The target was a Rieske domain-containing protein from Cyanophyceae.

Target sequence: MTEFIKVTKLSAVSPGTMQVVEVGDIRLLLVNLDGEIYALATQCPHQDGPLEQGTLWGDKIECPWHHYLYDVRTGANVYPRNVYPSDLTELERDLQPVRCYLSRAIGDEIFVSIEGDSR

Starting nanobody, numbered sequentially along the chain: EVQLVESGGGLVQPGGSLRLSCAASGFTISSNLMSWVRQAPGKGLEWIGEIGPDGSTRYNPSLKSLVTISRDNSKNTLYLQMNSLRAEDTATYYCTAFILGGIYSDIAMAYWGQGTTVTVSS

Folding the sequences together gives this model.
Amino acid sequence: MTEFIKVTKLSAVSPGTMQVVEVGDIRLLLVNLDGEIYALATQCPHQDGPLEQGTLWGDKIECPWHHYLYDVRTGANVYPRNVYPSDLTELERDLQPVRCYLSRAIGDEIFVSIEGDSR
Amino acid sequence: EVQLVESGGGLVQPGGSLRLSCAASGFTISSNLMSWVRQAPGKGLEWIGEIGPDGSTRYNPSLKSLVTISRDNSKNTLYLQMNSLRAEDTATYYCTAFILGGIYSDIAMAYWGQGTTVTVSS
């Protein structure tokens, strides 16, 4: 059983845009990809850059500090992971994914779970 | 008591098809948002799609051509049809029910089944 909390209206987050919301003490970045809501941490895993001040390129978000690129749906580091040798384990700390949160848009309401990405 | 029980997982060949079932009890599936979610080994949860009370469906765009969600309200059962399966579709598949807390609550509860495992061997 996973708790979801109503955070904002879908109509407040236009397609192709992103918006910061606060859920309890946690700041989340909502991204609307063609009517689908994704919820991400606001801090870039590289050095805590503010993803909400970055650029959204389709389904990828670019951090404004070092231009790391993350897949909005999965949080996966797309760049620079795509140009680094896969066997450089010391780079894994710098190539961590952005944390994702479960989100649902139901009617005009957006719900997120800050607890519910585990069983 | 709300319960969701997935079934139909197993080993399947690449290119094959599989239909998963989710038997629901303790609530009516046609009155609630029902969803499918999967988790590949070592990966996070991936939303597959959902069917709302009005029967409308929505799908993860990356999976839309491969999956179909349906239900049989007389059996209180949700289905996931998967086609053209690939090795990356190997995962545990979960059925979920999203039940709103009413008009005076910002809380909703998602209920999960135990999951059913699909293995696509190449």
């Amino acid at each position: 059983m996973t708790e979801f909390i109503k955070v904002t209206k879908l109509s407040a987050v236009s397609p192709g845009t992103m918006q910061v919301v606060e859920v309890g003490d946690i700041r989340l970045l909502l991204v609307n990809l063609d009517g689908e809501i994704y919820a991400l941490a606001t801090q870039c895993p590289h050095q805590d850059g503010p993803l909400e001040q970055g650029t959204l390129w389709g389904d990828k978000i670019e951090c404004p500090w070092h231009h790391y690129l993350y897949d909005v749906r999965t949080g996966a580091n797309v760049y620079p992971r795509n140009v680094y040798p896969s066997d450089l384990t010391e780079l894994e700390r710098d190539l961590q994914p952005v944390r994702c949160y479960l989100s649902r848009a139901i009617g005009d309401e957006i719900f997120v779970s800050i607890e519910g990405d585990s069983r | 008591e709300v319960q969701l029980v997935e079934s139909g997982g197993g080993l399947v060949q690449p290119g094959g098809s599989l239909r998963l079932s989710c038997a629901a009890s303790g609530f009516t599936i046609s009155s609630n948002l029902m969803s499918w979610v999967r988790q590949a080994p070592g990966k996070g949860l991936e939303w597959i799609g959902e069917i709302g009370p009005d029967g409308s469906t929505r799908y993860n765009p990356s999976l839309k051509s491969l999956v179909t969600i349906s239900r049989d309200n007389s059996k209180n059962t949700l289905y996931l049809q998967m086609n053209s399966l690939r090795a990356e579709d190997t995962a545990t598949y979960y059925c979920t029910a999203f039940i709103l807390g009413g008009i005076y609550s910002d809380i909703a509860m998602a209920y999960w089944g135990q999951g059913t495992t699909v293995t696509v061997s190449s």

All structures and binding changes described here came from computational prediction, and none was observed experimentally.

The first variant, L33A+S35E+A108I, underperformed the starting design in silico. In the starting binder, Leu33 of CDR1 rested on target Ile106, Ser35 grazed target Arg104, and Ala108 of CDR3 paired its backbone with target Phe4 while lying against target Phe111. The variant could not be placed reliably on the target. Lost packing at position 33, crowding at 108 or the new charge at 35 could each have been responsible.

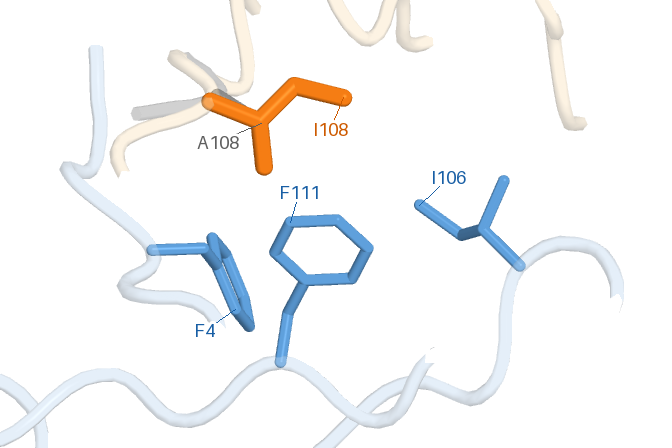
A108I beside target Phe4, Ile106 and Phe111, with the old side chain in gray, the new one in orange and target residues in blue. Only one of the repeated predictions is pictured each time, with dashes for its possible hydrogen bonds; the description keeps to bonds found in a majority of the models.

E50Y, in CDR2, was predicted to impair binding. The binder's Glu50 had only brushed target Arg104, yet no dependable complex emerged with tyrosine there. The ring may have been too bulky, or a negative charge near the arginine may have mattered more than that light contact suggested. The starting design remained the running best.

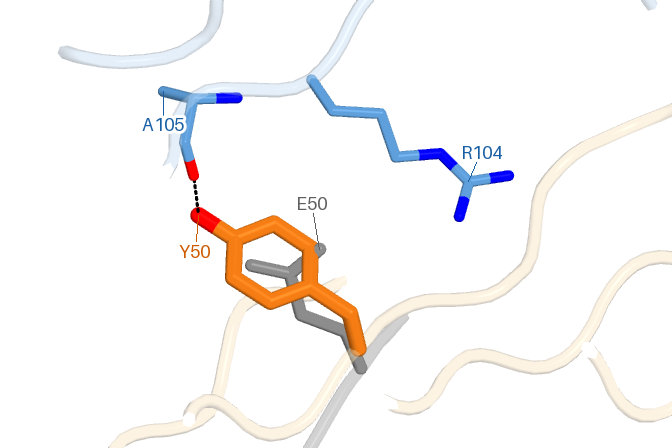
E50Y with target Arg104 and Ala105.

L33Y was predicted to improve binding and became the running best. Leucine and tyrosine both lay against target Ile106, so the partner stayed the same. A broad aromatic ring plausibly covered that hydrophobic side chain more fully than leucine had.

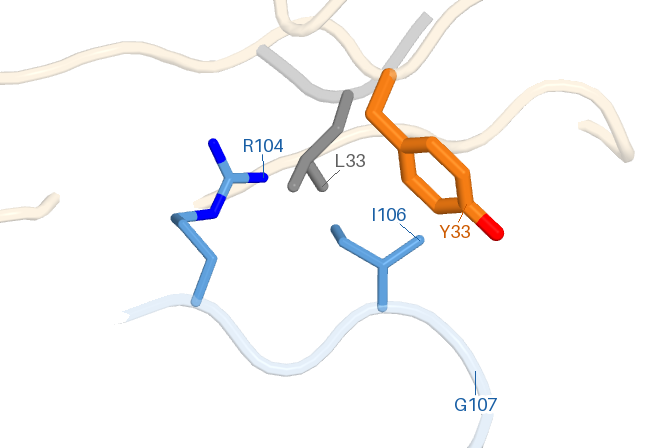
L33Y with target Arg104, Ile106 and Gly107.

I107P, made on the Tyr33 design, ranked far worse. The binder's Ile107 had leaned on target Glu3, within a CDR3 stretch whose residues 106, 108 and 110 formed backbone hydrogen bonds with target Lys6, Phe4 and Thr2. Proline restricts the backbone and lacks an amide hydrogen, so it probably disrupted this strand pairing, although there was no trustworthy model of the variant to confirm it.

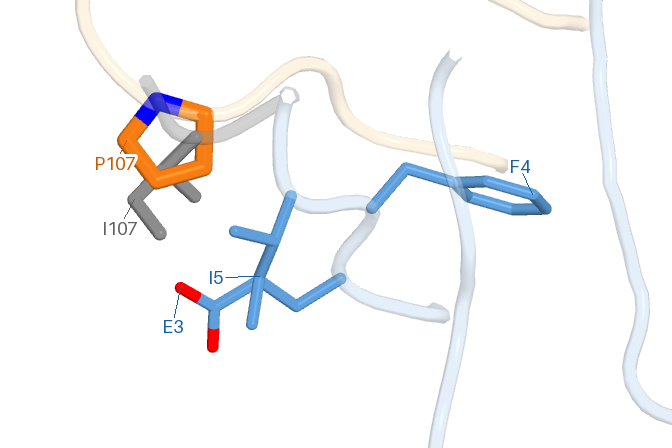
I107P alongside target Glu3, Phe4 and Ile5.

For E50Q, the predicted effect was negative. In the running best, the binder's Glu50 formed a salt bridge with target Arg104. Glutamine gave up that bridge and only skimmed target Ala105 and Ile106, and the binder shifted on the target. Since glutamine is nearly the size of glutamate, the missing charge was the likely cause, which would also fit the result with tyrosine.

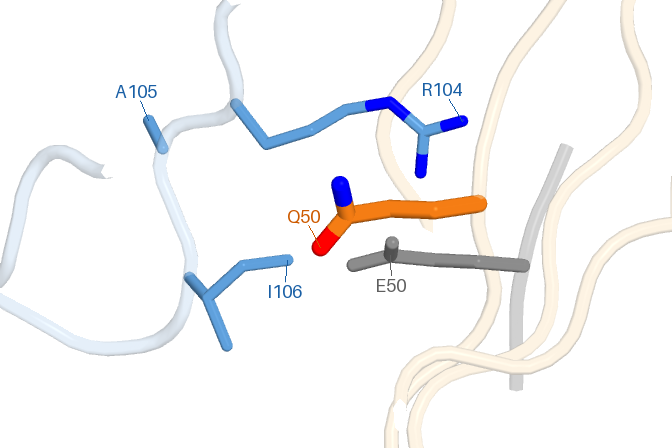
E50Q with target Arg104, Ala105 and Ile106.

Y33P+S105G+D106S was predicted to bind far worse. Beforehand, the binder's Tyr33 had covered target Ile106, while Ser105 lightly touched target Lys6 and Asp106 held the same lysine through packing and a backbone hydrogen bond. The variant's placement was uncertain. Removing the ring, loosening CDR3 with glycine and losing an acid beside the lysine were all plausible costs, but they could not be separated.

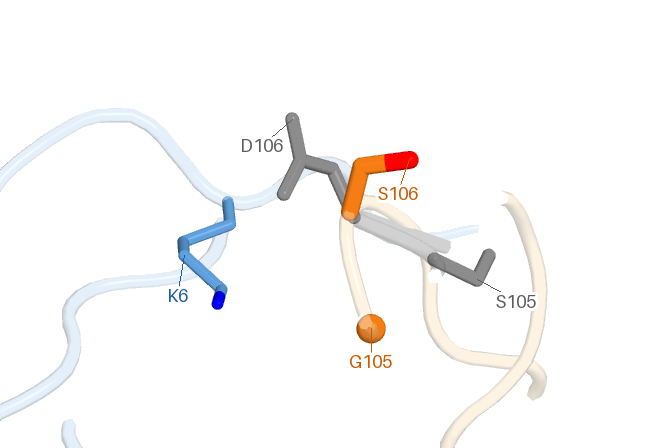
D106S and S105G next to target Lys6.

D106W underperformed the running best in silico. Tryptophan kept both the backbone hydrogen bond and the packing with target Lys6, so the contacts did not explain the drop. An acid may simply suit the lysine's surroundings better: the binder's Asp106 had formed a salt bridge with it in the starting model, though not in the running best.

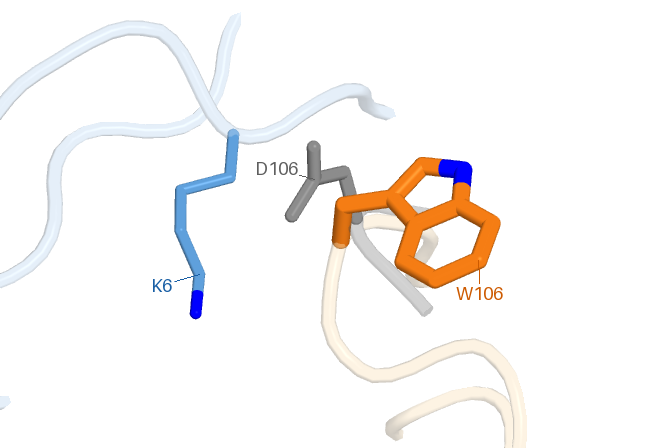
D106W next to target Lys6.

S35T+R58H+A108V ranked far worse and gave no credible bound arrangement. The binder's Ser35 and Arg58 had made only marginal contact with target Arg104 and Ala105, respectively, whereas Ala108 sat in the middle of the paired strand, against target Phe111. Branched valine may have crowded that site, as suspected for isoleucine, but the other two mutations could also have contributed.

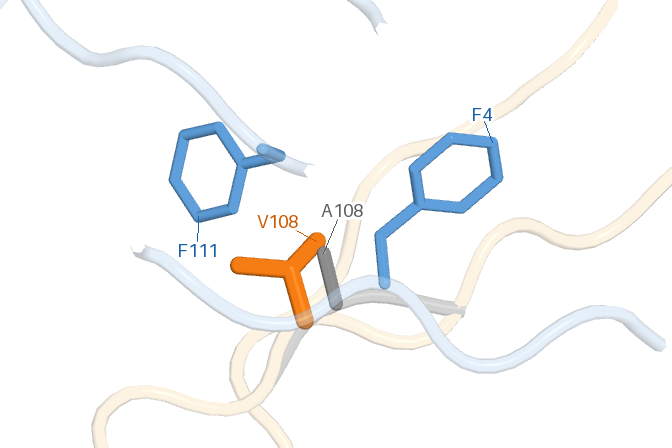
A108V with target Phe4 and Phe111.

F98M was predicted to impair binding severely. The binder's Phe98, in CDR3, had nestled among target Phe4, Arg104, Ile106 and Phe111, linking several strands through one side chain. With methionine, the complex could not be modelled with confidence. Because methionine is also hydrophobic, the loss suggested that this patch needed the flat, rigid shape of a ring as well as nonpolar character.

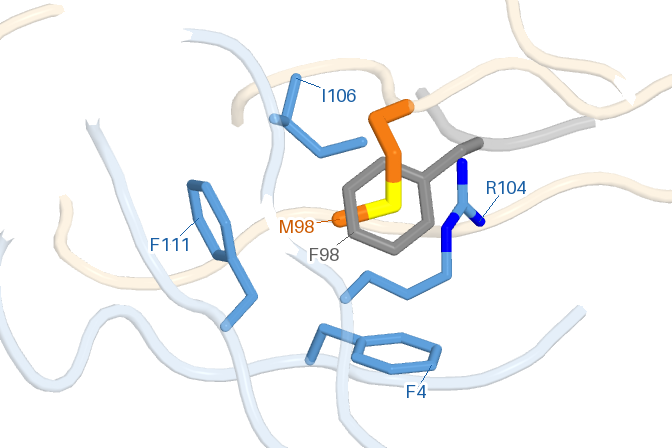
F98M among target Phe4, Arg104, Ile106 and Phe111.

Y33R+L100F+Y111K had a strongly negative predicted effect. The binder's Tyr33, Leu100 and Tyr111 had rested on target Ile106, Phe111 and Met1, respectively, all hydrophobic partners. Two of the mutations set positive charges at these contacts, and the third added bulk. Either kind of change might have hurt, and the variant's structure was too uncertain to decide. The design carrying only L33Y remained the running best.

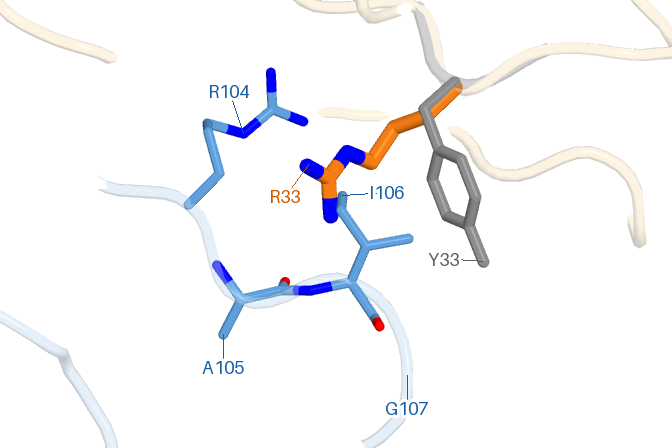
Y33R, laid onto the earlier design's pose, with target Arg104, Ala105, Ile106 and Gly107.

I107H+M109Y+A110E outperformed the running best in silico by a wide margin, and all three mutations were carried forward. Where the binder's Ile107 had simply leaned on target Glu3, His107 hydrogen-bonded to it and packed against target Ile5. Tyr109 kept methionine's contacts with target Met1 and Glu3. Glu110 preserved alanine's backbone bond to target Thr2 and its contact with target Phe4, and added a salt bridge to target Arg104.

Elsewhere in the binder, Glu50 traded its own bridge to that arginine for a hydrogen bond to the backbone of target Gly107, Tyr33 reached the same glycine, and Leu100 left target Phe111. Better polar matching along an intact strand pairing probably underlay the gain, but no single mutation could be credited.

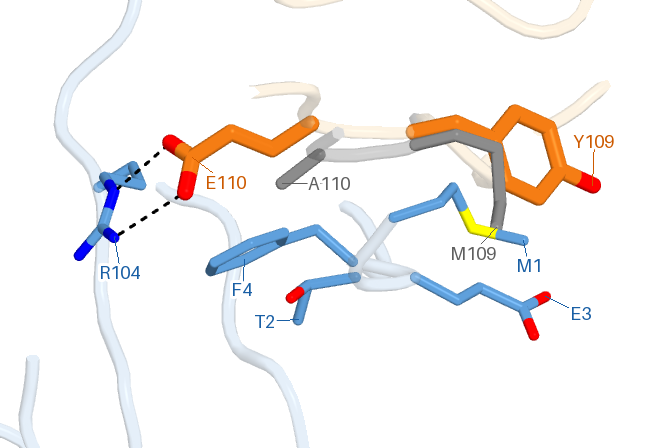
A110E and M109Y with target Met1, Thr2, Glu3, Phe4 and Arg104.

Y33P+F98L+H107I ranked far worse than the new running best. In the binder, Pro33 still touched target Ile106 but lost target Gly107, as did Glu50. Leu98 kept target Arg104 and Ile106 but lost both target phenylalanines, and Ile107 returned to plain packing on target Glu3. New salt bridges, from binder Arg58 to target Glu36 and from binder Asp106 to target Lys6, apparently could not offset the combined losses.

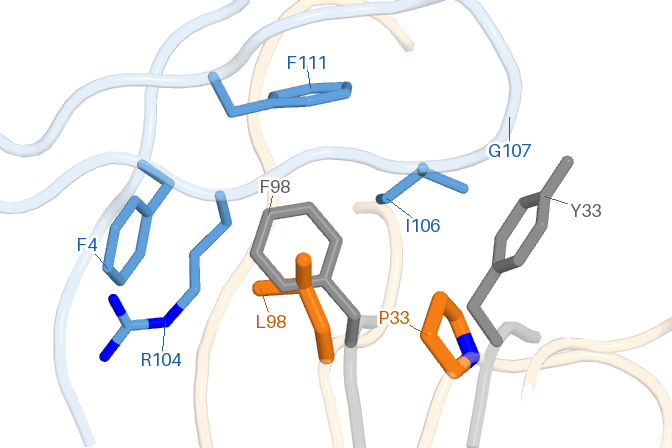
F98L and Y33P with target Phe4, Arg104, Ile106, Gly107 and Phe111.

Y109F left predicted binding essentially unchanged and was not carried forward. Phenylalanine lay against target Met1 and Glu3 just as tyrosine had, and the binder's Leu100 regained contact with target Phe111. The tyrosine hydroxyl therefore seemed to contribute little at this position.

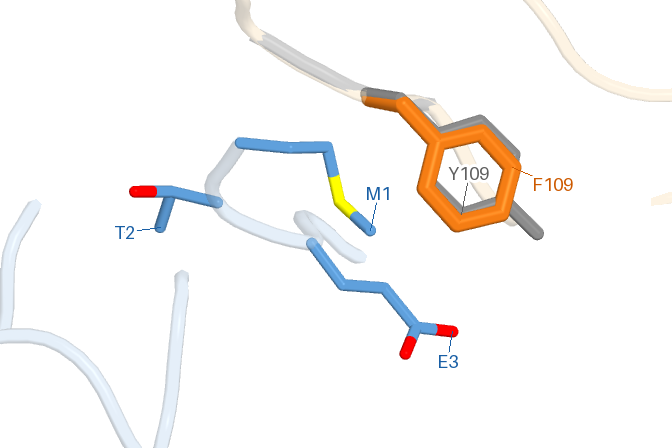
Y109F with target Met1, Thr2 and Glu3.

F98L on its own was predicted to bind worse. Leucine here retained target Phe4, Ile106 and Phe111 but no longer reached target Arg104, while the binder's Leu100 again touched target Phe111. Taken with the methionine result, this suggested that nonaromatic side chains filled the patch less completely than phenylalanine did.

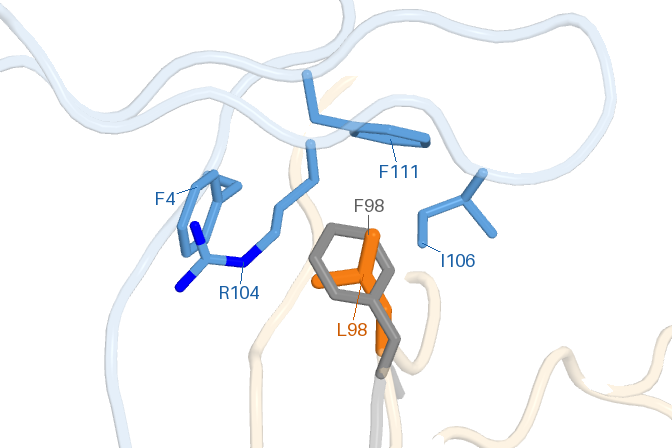
F98L among target Phe4, Arg104, Ile106 and Phe111.

Y33W ranked about level with the running best, so tyrosine stayed. Tryptophan maintained the packing on target Ile106, but neither it nor the binder's Glu50 engaged target Gly107, and binder Leu100 returned to target Phe111. Either aromatic residue appeared able to cover the isoleucine, with the glycine contacts being dispensable or compensated for.

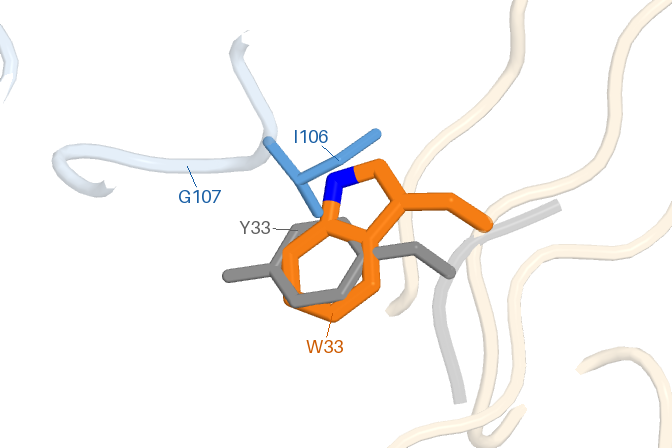
Y33W with target Ile106 and Gly107.

F98Y+A108G+Y109M underperformed heavily in silico, with no reliable binding geometry. In the binder, it added a hydroxyl to the ring at 98 in a largely hydrophobic patch, removed the methyl at 108 that had met target Phe111, and took away the ring at 109 that had covered target Met1 and Glu3. Glycine may also have loosened the paired strand. The share of each mutation remained unknown.

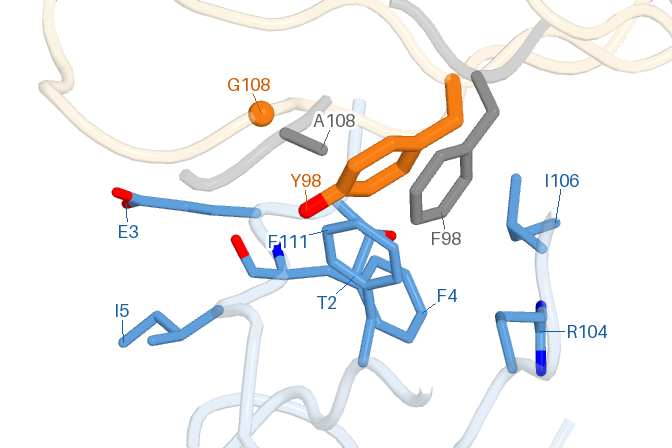
F98Y and A108G, laid onto the earlier design's pose, with target residues including Phe4, Arg104, Ile106 and Phe111.

A108T was predicted to impair binding and was not kept. Threonine preserved alanine's backbone hydrogen bond with target Phe4 and its packing on target Phe111, so the contacts gave no clear reason. A branched, partly polar side chain may have fitted poorly beside those rings, consistent with the variants that contained isoleucine or valine here.

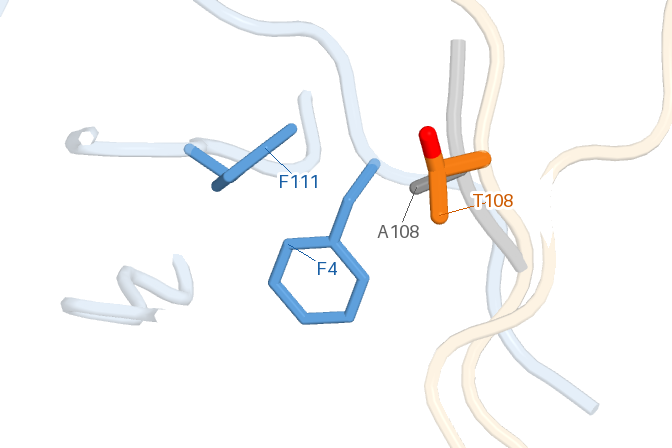
A108T with target Phe4 and Phe111.

The best design overall carried L33Y+I107H+M109Y+A110E. It was predicted to bind far better than the start, and its interface was modelled with confidence.

Its sequence: EVQLVESGGGLVQPGGSLRLSCAASGFTISSNYMSWVRQAPGKGLEWIGEIGPDGSTRYNPSLKSLVTISRDNSKNTLYLQMNSLRAEDTATYYCTAFILGGIYSDHAYEYWGQGTTVTVSS

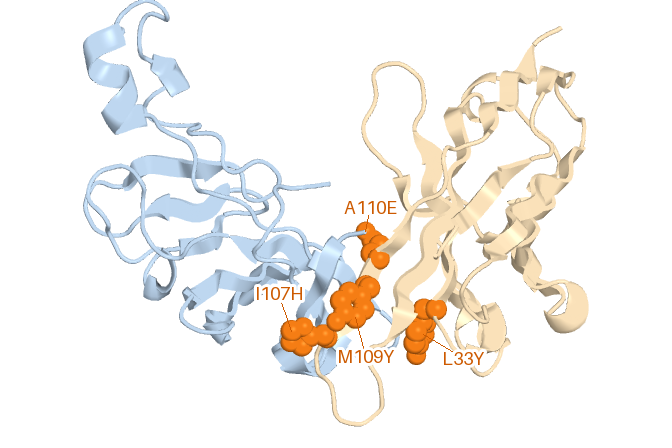
The whole final complex, with the target in pale blue, the binder in pale orange and the side chains that differ from the start as orange spheres.

The predictions favored a binder whose CDR3 ran along the target's first strand, with binder positions 106, 108 and 110 bonded through the backbone to target Lys6, Phe4 and Thr2. Aspartate was preferred over tryptophan at 106, and small alanine suited 108. His107, Tyr109 and Glu110 were favored as a set, supplying a hydrogen bond to target Glu3, cover for target Met1 and a salt bridge to target Arg104; phenylalanine served about equally at 109. Beside that strand, the target's hydrophobic patch of Phe4, Ile106 and Phe111 was best met by phenylalanine at binder position 98, with tyrosine or tryptophan at 33 over the isoleucine. Around this core, the binder's Glu50 and Arg58 hydrogen-bonded to the target backbone at Gly107 and Ala105, and its Tyr111 and Trp112 rested on target Met1 and Arg119.

Single mutations argued against methionine or leucine at binder position 98, proline at 107 and threonine at 108. They also disfavored neutral replacements for Glu50, although these were tried only before Glu110 was present. Proline, alanine or arginine at 33, and glycine, valine or isoleucine at 108, appeared only in combinations that ranked worse, so the predicted case for avoiding them was less certain.